Substitutions in a nanobody designed against HVA1

The target was the putative primary metabolism protein HVA1 from Cryptococcaceae.

Target sequence, possibly a single domain: MSVQDKQGQNINVGDTVYTPYRGGKHEGQVADIVTTKEEAAEKGVKNPPKVLFTDQNNKDVAHNPGTLTDLDKQK

Starting nanobody, numbered sequentially along the chain: QVQLAESGGGLVQPGGSLRLSCSASGGISSFLQMGWYRQAPGKQRELVASISSIGGGRTNYADSVKGRFTISRDNVEKRVYLEMNNLKPEDTAVYYCNAKDDEDEYWGQGTQVTVSS

The predicted pose of the binder on its target:
């Protein structure tokens, strides 16, 4: 199952994604995409689907795909 | 409810080694990140090492411990370990196990590590 960013573009592992956040942003390369409860449980994530990446501050984060902008798909 | 339990602390001479262990119970089957923090008297709690469930198990270390400490995890038994080698008096602190998922963060009660001759 594919997941899509805010603009309807498919998100792939390795893509650079971005989301604005009050007081800053989260940006990083997609490391994993989880779409099932089983996948989410393996990664320590609740309420799939989620896109997992390490942000610019070395924090591991998980975001709903539809809240992200895939910077590699802006063409 | 998630509970974290540390073990392996103690008194050791400079240059010695210790292995800290932390086990998790009562929660989800895995965590997005696990790690170790420490706090010496009169100082703020600081990150020692962390290990992620993403990126093939990416690790991060404080500069003061690089090359001496190694973090690892056992996903089957929900444990995280800190191998501490070449210990120095400045490593003396209470060491806390830390774990988080995408919504919540959890802390253990801490284990004392004392490095003294």
């Amino acid at each position: 199952m594919s997941v899509q960013d805010k603009q309807g573009q498919n998100i792939n592992v390795g893509d650079t994604v971005y989301t604005p956040y009050r007081g800053g942003k989260h940006e990083g390369q997609v490391a994993d995409i989880v779409t099932t409860k089983e996948e989410a449980a393996e990664k320590g994530v609740k309420n799939p689907p989620k896109v997992l990446f390490t942000d610019q501050n070395n924090k591991d984060v998980a975001h709903n795909p539809g809240t992200l902008t895939d910077l590699d798909k802006q063409k | 409810q998630v509970q974290l339990a540390e073990s392996g602390g103690g008194l050791v001479q400079p240059g010695g080694s210790l292995r800290l262990s932390c086990s998790a119970s009562g929660g989800i089957s895995s965590f997005l990140q696990m790690g170790w923090y420490r706090q010496a008297p009169g100082k703020q709690r600081e990150l020692v090492a962390s290990i992620s469930s993403i990126g093939g198990g990416r690790t991060n270390y404080a500069d003061s411990v690089k090359g001496r400490f190694t973090i690892s995890r056992d996903n089957v038994e929900k444990r995280v370990y800190l191998e501490m080698n070449n210990l120095k008096p400045e490593d003396t602190a209470v060491y806390y196990c830390n774990a988080k998922d995408d919504e919540d963060e959890y802390w253990g009660q801490g284990t004392q590590v004392t490095v003294s001759s």

All structures and effects on binding described here were computed, and none was measured.

Mutant 1. The substitution p.Ser30Asn replaced a CDR1 serine that hydrogen-bonded to the backbone of target Glu42. The complex bearing it was predicted to be tighter than that of the starting design. Asn30 packed against target Glu42 and formed a backbone-to-backbone hydrogen bond with Ala41, while binder Ser29 traded its own bond to that alanine for packing. The longer side chain may have fitted this helical stretch better. The mutant became the parent sequence.

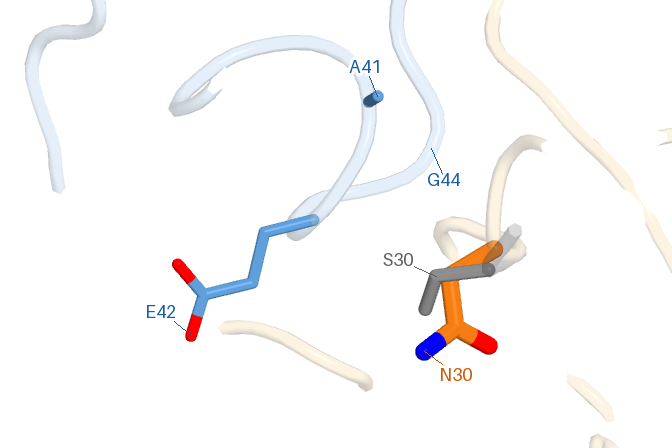
The p.Ser30Asn site with target Ala41, Glu42 and Gly44, showing the old side chain in gray, the new one in orange and target residues in blue. Here and below, any dashes link polar atoms that lie close in one sampled model; the text follows the consensus of the predictions, so the two can differ.

Mutant 2. Here p.Ser53Tyr in CDR2 accompanied p.Asp102Phe in CDR3. Ser53 had hydrogen-bonded to target Lys43. Asp102 had bonded to the target backbone at Gly44 and Lys46, touched Val45 and Ala62, and formed a salt bridge with Lys50. Predicted binding after the pair was greatly reduced. No reliable binding geometry emerged, so contacts could not explain the loss. Either ring may have been too bulky for a small polar site.

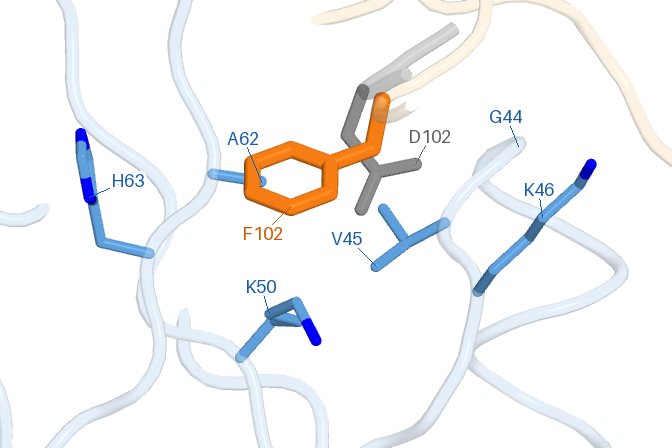
The p.Asp102Phe site with target Gly44, Val45, Lys46, Lys50, Ala62 and His63.

Mutant 3. This mutant combined p.Leu32Tyr with p.Asp102Thr. Leu32, in CDR1, had rested against target Val45 and Leu52, while Asp102 held the target's loop backbone and Lys50. Set against the parent sequence, the variant was predicted to be a far weaker binder. It could not be placed on the target with confidence. Losing the charge opposite target Lys50 was a plausible cause, but the tyrosine might also have been responsible.

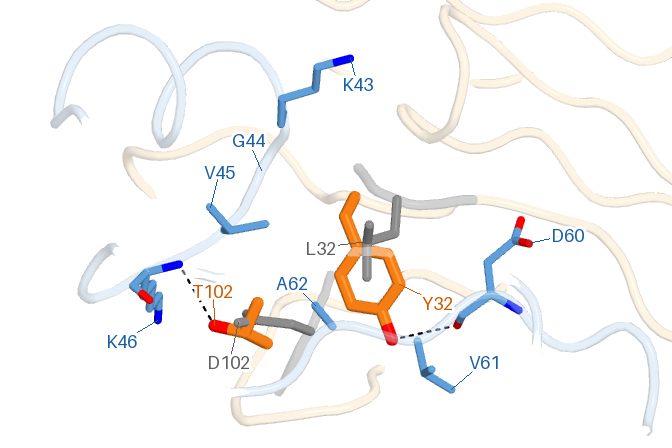
The p.Leu32Tyr and p.Asp102Thr sites with target Lys43 to Lys46 and Asp60 to Ala62.

Mutant 4. The single substitution p.Leu32Phe changed the same leucine beside target Val45 and Leu52. The modelled complex was far tighter than with the parent sequence. Phe32 kept the contact with target Leu52 and extended across Asp60, Val61 and Ala62. Binder Ser52 and Arg58 gained packing against target Asp60, and Arg58 bonded to target Asn58, although binder residues 29, 30 and 54 lost some packing. A flat, nonpolar ring probably covered these strands more fully than leucine could. The substitution was carried forward.

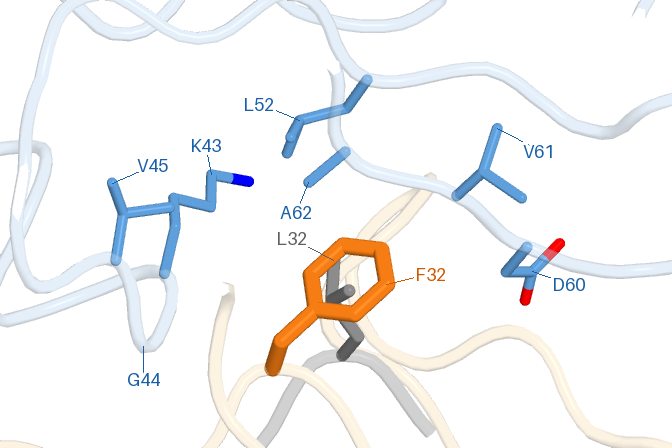
The p.Leu32Phe site with target residues including Val45, Leu52, Asp60, Val61 and Ala62.

Mutant 5. With p.Phe32Val, a short branched side chain replaced the ring lying on target Leu52 and Asp60 to Ala62. Computed binding fell sharply. Val32 only grazed target Lys43, Gly44 and Asp60, and binder Ser52 and Arg58 no longer packed against that aspartate. Valine was apparently too short to cover the strands, and contacts gained elsewhere did not compensate. Being nonpolar was not enough at this position.

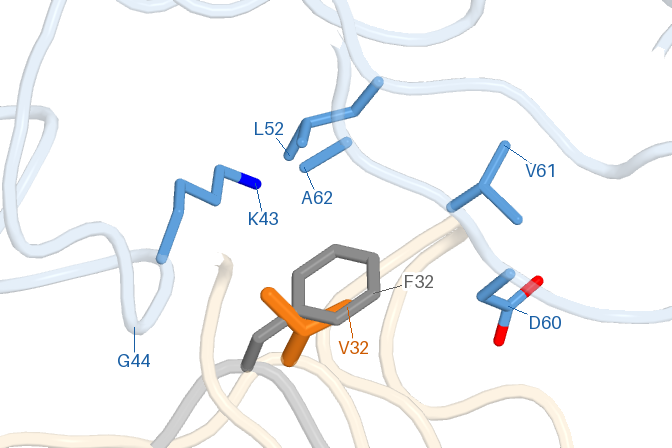
The p.Phe32Val site with target Lys43, Gly44, Leu52 and Asp60 to Ala62.

Mutant 6. The substitutions p.Asp102Ser and p.Glu103Phe removed adjacent CDR3 charges. Asp102 had paired with target Lys50 and bonded to the backbone of Lys46 and Asn47, and Glu103 had touched target Lys46 and bonded to Asn47. The variant was expected to bind more weakly than the parent sequence. Ser102 retained only the bond to the target's Lys46 backbone, and Phe103 only the packing against that lysine. The lost polar contacts probably mattered, though the cost could not be assigned to either substitution.

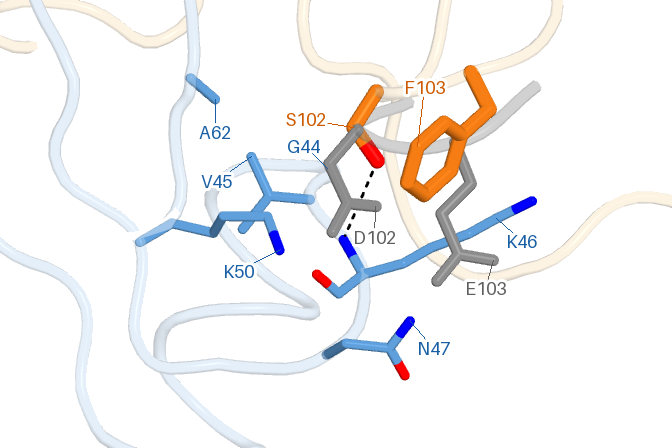
The p.Asp102Ser and p.Glu103Phe sites with target residues including Lys46, Asn47 and Lys50.

Mutant 7. In CDR3, p.Asp101Pro replaced an aspartate that lay against target Lys46 and formed a salt bridge with it. The predicted complex was much looser than with the parent sequence. Pro101 still touched the lysine but offered no charge, and binder Asp102 and Glu103 lost their hydrogen bonds to target Asn47. Proline restricts the backbone and lacks an amide hydrogen, so it may have disturbed how the loop presented these neighbours.

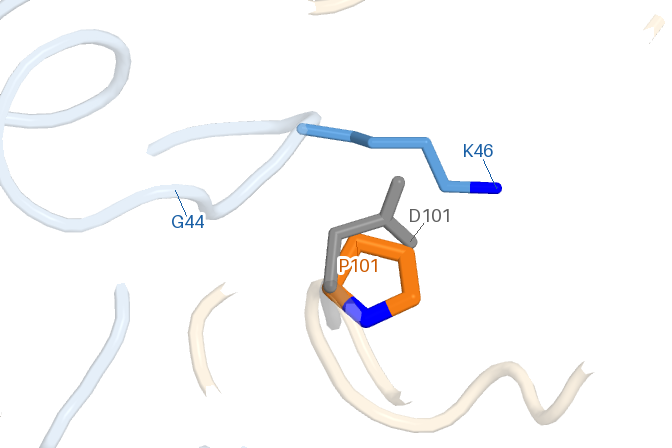
The p.Asp101Pro site with target Gly44 and Lys46.

Mutant 8. The substitution p.Phe32Trp enlarged the ring that covered target Leu52 and Asp60 to Ala62. Binding, as modelled, was greatly reduced. Trp32 still reached target Asp60 to Ala62 and added packing and a backbone hydrogen bond at Gly44, but it left Leu52. The larger indole may have sat less comfortably on this surface, despite its new contacts.

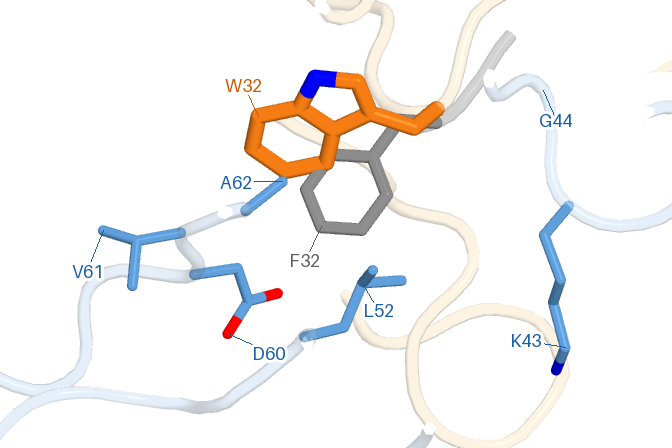
The p.Phe32Trp site with target Lys43, Gly44, Leu52 and Asp60 to Ala62.

Mutant 9. With p.Asn30Ile, a nonpolar residue replaced an asparagine that by then only brushed target Ala41, Glu42 and Gly44. The variant was predicted to bind about as well as the parent sequence. Ile30 packed against target Glu42, while small gains and losses elsewhere may have cancelled. The position appeared fairly tolerant, and Asn30 was retained.

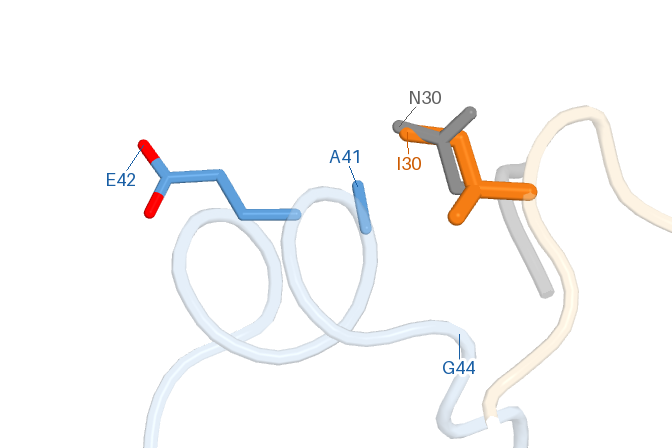
The p.Asn30Ile site with target Ala41, Glu42 and Gly44.

Mutant 10. Here p.Ser29Lys accompanied p.Asp101Tyr. Ser29, in CDR1, had no consistent target contact, whereas Asp101 formed its salt bridge with target Lys46. The complex bearing both was computed to be tighter than with the parent sequence. Lys29 only skimmed target Ala41 and Glu42, and Tyr101 lay against target Gly44 and Lys46. Binder Phe32 gained packing with target Gly44 and Val45, and binder Asn30 with target Glu42, though binder Asp102 and Glu103 lost some contacts. Better packing around the target loop may have outweighed the lost salt bridge, but neither substitution was tested alone. Both entered the parent sequence.

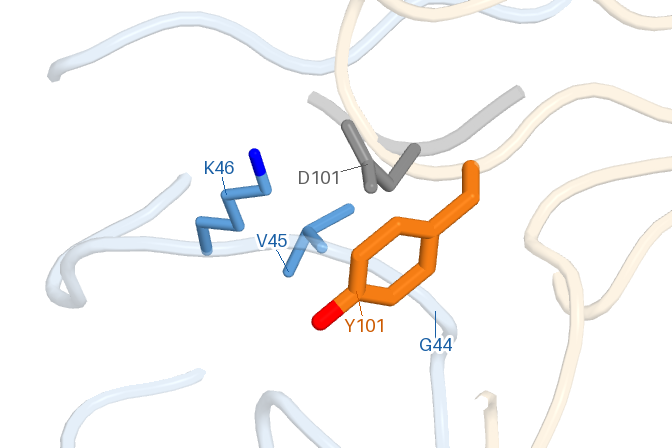
The p.Asp101Tyr site with target Gly44, Val45 and Lys46.

Mutant 11. The substitution p.Phe32Trp was made in the new parent sequence, where Phe32 touched target Gly44, Val45, Leu52 and Asp60 to Ala62. Predicted binding was reduced. Trp32 touched the same residues, so the contacts did not explain the decline. Because target Leu52 was kept this time, a poorer overall fit of the indole seemed a likelier account of both tryptophan results than any single lost contact.

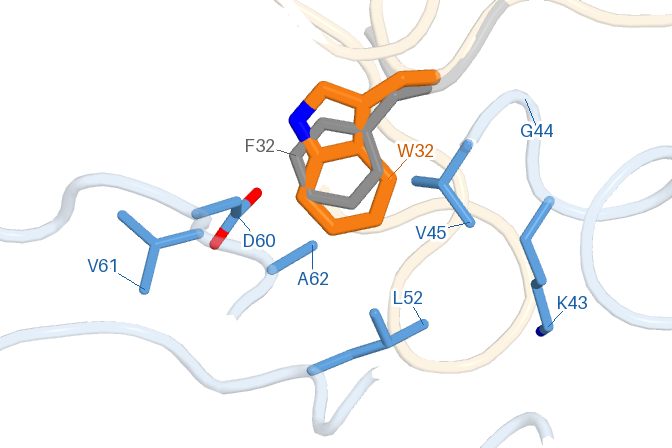
The p.Phe32Trp site with target Lys43 to Val45, Leu52 and Asp60 to Ala62.

Mutant 12. This mutant combined p.Asn30His with p.Asp102Tyr. Asn30 had leaned on target Glu42, and Asp102 had engaged target Gly44 to Lys46 and Lys50. Relative to the parent sequence, it was modelled as a weaker binder. His30 added contact with target Ala41. Tyr102 packed along the loop but lost the salt bridge to target Lys50 and the bond to the Lys46 backbone, and binder Arg58 lost its polar links to target Asn58 and Asp60. This again suggested a role for the carboxylate at position 102, without isolating it.

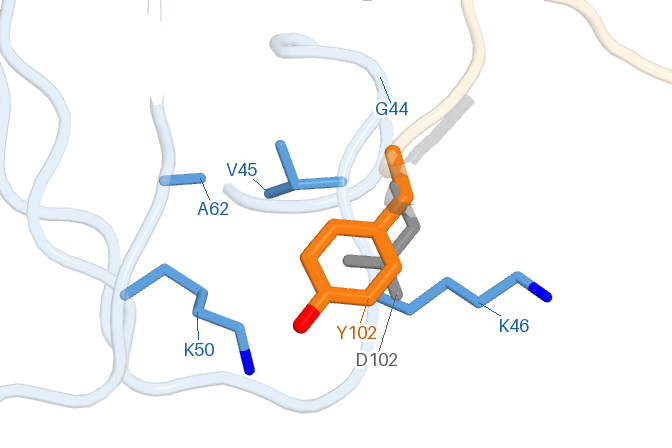
The p.Asp102Tyr site with target Gly44, Val45, Lys46, Lys50 and Ala62.

Mutant 13. With p.Phe32Asp, a small acid replaced the ring spanning the target's Gly44, Val45 and neighbouring strands. Expected binding dropped steeply. The mutant had no dependable placement from which to read contacts. A carboxylate here would presumably have shed water beside nonpolar target Val45 and Leu52 and faced the like charge of Asp60.

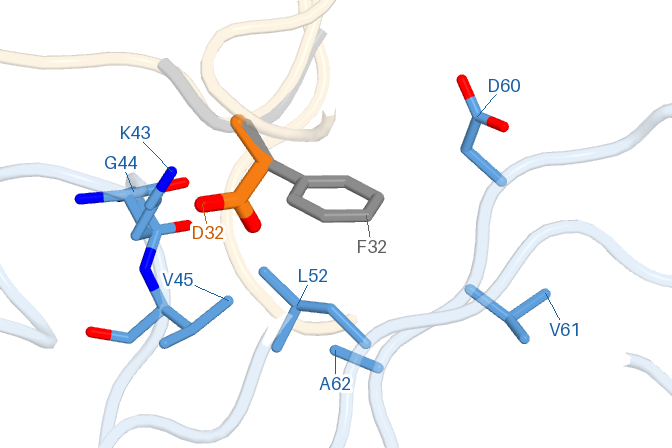
The p.Phe32Asp variant laid onto the parent's pose, with target Lys43 to Val45, Leu52 and Asp60 to Ala62.

Mutant 14. In CDR2, p.Ile54Phe changed a residue resting on target Leu52, Phe53 and Asp60. The complex was predicted to be looser than with the parent sequence. Phe54 kept those partners and reached target Ala31, but binder Gly55 and Asn60 lost hydrogen bonds to target Asp32 and Asn58, respectively. Making room for the ring may have displaced nearby parts of the binder.

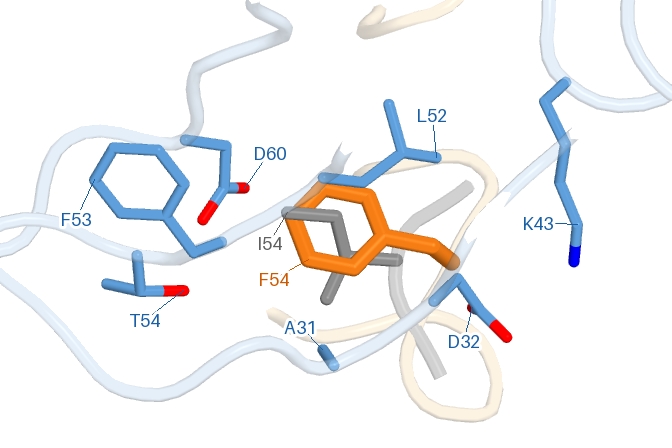
The p.Ile54Phe site with target residues including Ala31, Asp32, Leu52, Phe53 and Asp60.

Mutant 15. The substitution p.Ser53Phe replaced a serine that hydrogen-bonded to target Lys43 through both its backbone and its hydroxyl. Computed binding was reduced. The binder's new phenylalanine still packed against that lysine, but the hydrogen bonds were gone. A small hydroxyl-bearing residue probably allowed a close approach to the target helix that the ring could not reproduce.

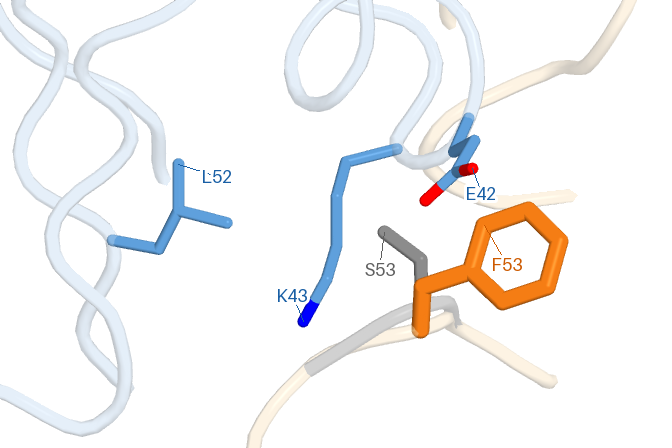
The p.Ser53Phe site with target Glu42, Lys43 and Leu52.

Mutant 16. With p.Gly55Lys, a side chain was added to a CDR2 residue whose backbone bonded to target Asp32. The variant and the parent sequence were predicted to be roughly equivalent binders. Lys55 preserved the bond and touched target Ala31, but formed no salt bridge with Asp32. The useful interaction seemed to belong to the backbone, and Gly55 was retained.

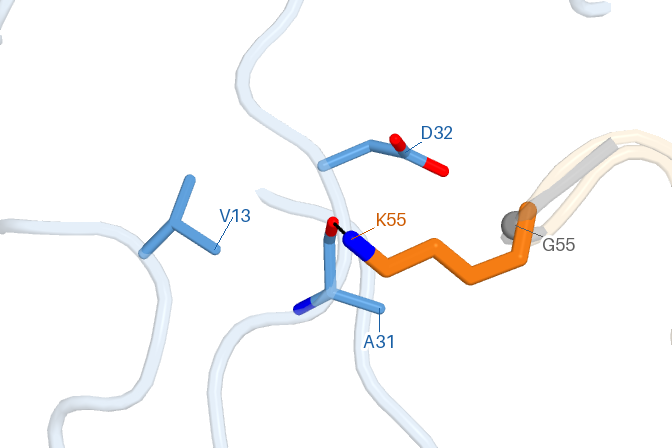
The p.Gly55Lys site with target Val13, Ala31 and Asp32.

Mutant 17. Here p.Asn30Tyr accompanied p.Ser53Asp. Asn30 had touched target Glu42, and Ser53 had hydrogen-bonded to target Lys43. The modelled complex was far looser than with the parent sequence. Tyr30 lay against both target residues, while Asp53 lost the serine's bonds and made only glancing contact with target Asp32 and Lys43. Binder Phe32, Ser52 and Tyr101 also lost packing. A carboxylate cannot replace a hydroxyl as a hydrogen-bond donor, which may explain part of the loss, though the tyrosine could have contributed.

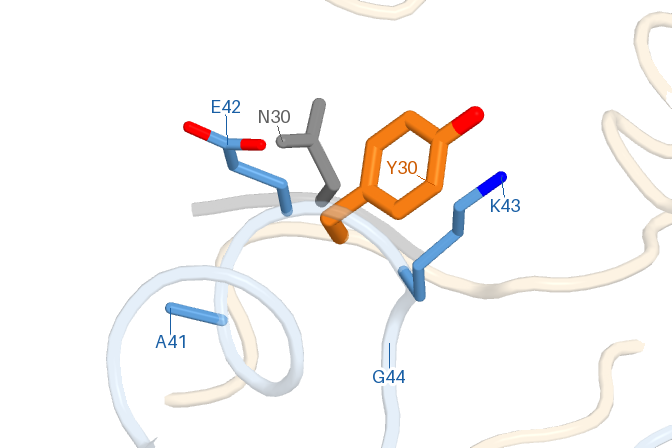
The p.Asn30Tyr site with target Ala41, Glu42, Lys43 and Gly44.

The best design overall was mutant 10, carrying p.Ser29Lys, p.Ser30Asn, p.Leu32Phe and p.Asp101Tyr. It was predicted to bind far better than the starting nanobody, with moderate confidence in the modelled interface.

Final sequence: QVQLAESGGGLVQPGGSLRLSCSASGGIKNFFQMGWYRQAPGKQRELVASISSIGGGRTNYADSVKGRFTISRDNVEKRVYLEMNNLKPEDTAVYYCNAKYDEDEYWGQGTQVTVSS

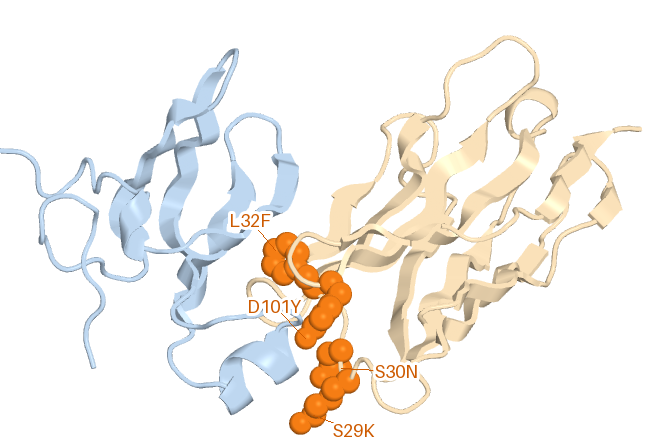
The whole final complex, with the target in pale blue, the binder in pale orange and side chains that differ from the start as orange spheres.

Against this target, the predictions most clearly favored phenylalanine at binder position 32, covering target Gly44, Val45, Leu52 and Asp60 to Ala62. Smaller, larger and acidic alternatives all fared worse. In CDR2, they favored a small hydrogen-bond donor, Ser53, against target Lys43, and the aliphatic Ile54 over an aromatic ring on the strands. Binder Ser52 and Arg58 supplied polar contacts to target Asp60 but were never varied, while positions 30 and 55 allowed some latitude.

In CDR3, the favored design placed Asp102 opposite target Lys50, and Tyr101 and the untested Asp104 against target Lys46. Every mutant lacking Asp102 was predicted to be weaker, although each carried a second substitution, and Tyr101 was likewise seen only alongside Lys29. The predictions argued against proline at position 101, bulky rings at positions 53 and 54, and giving up hydrogen bonds to the target backbone at Lys43 and Lys46.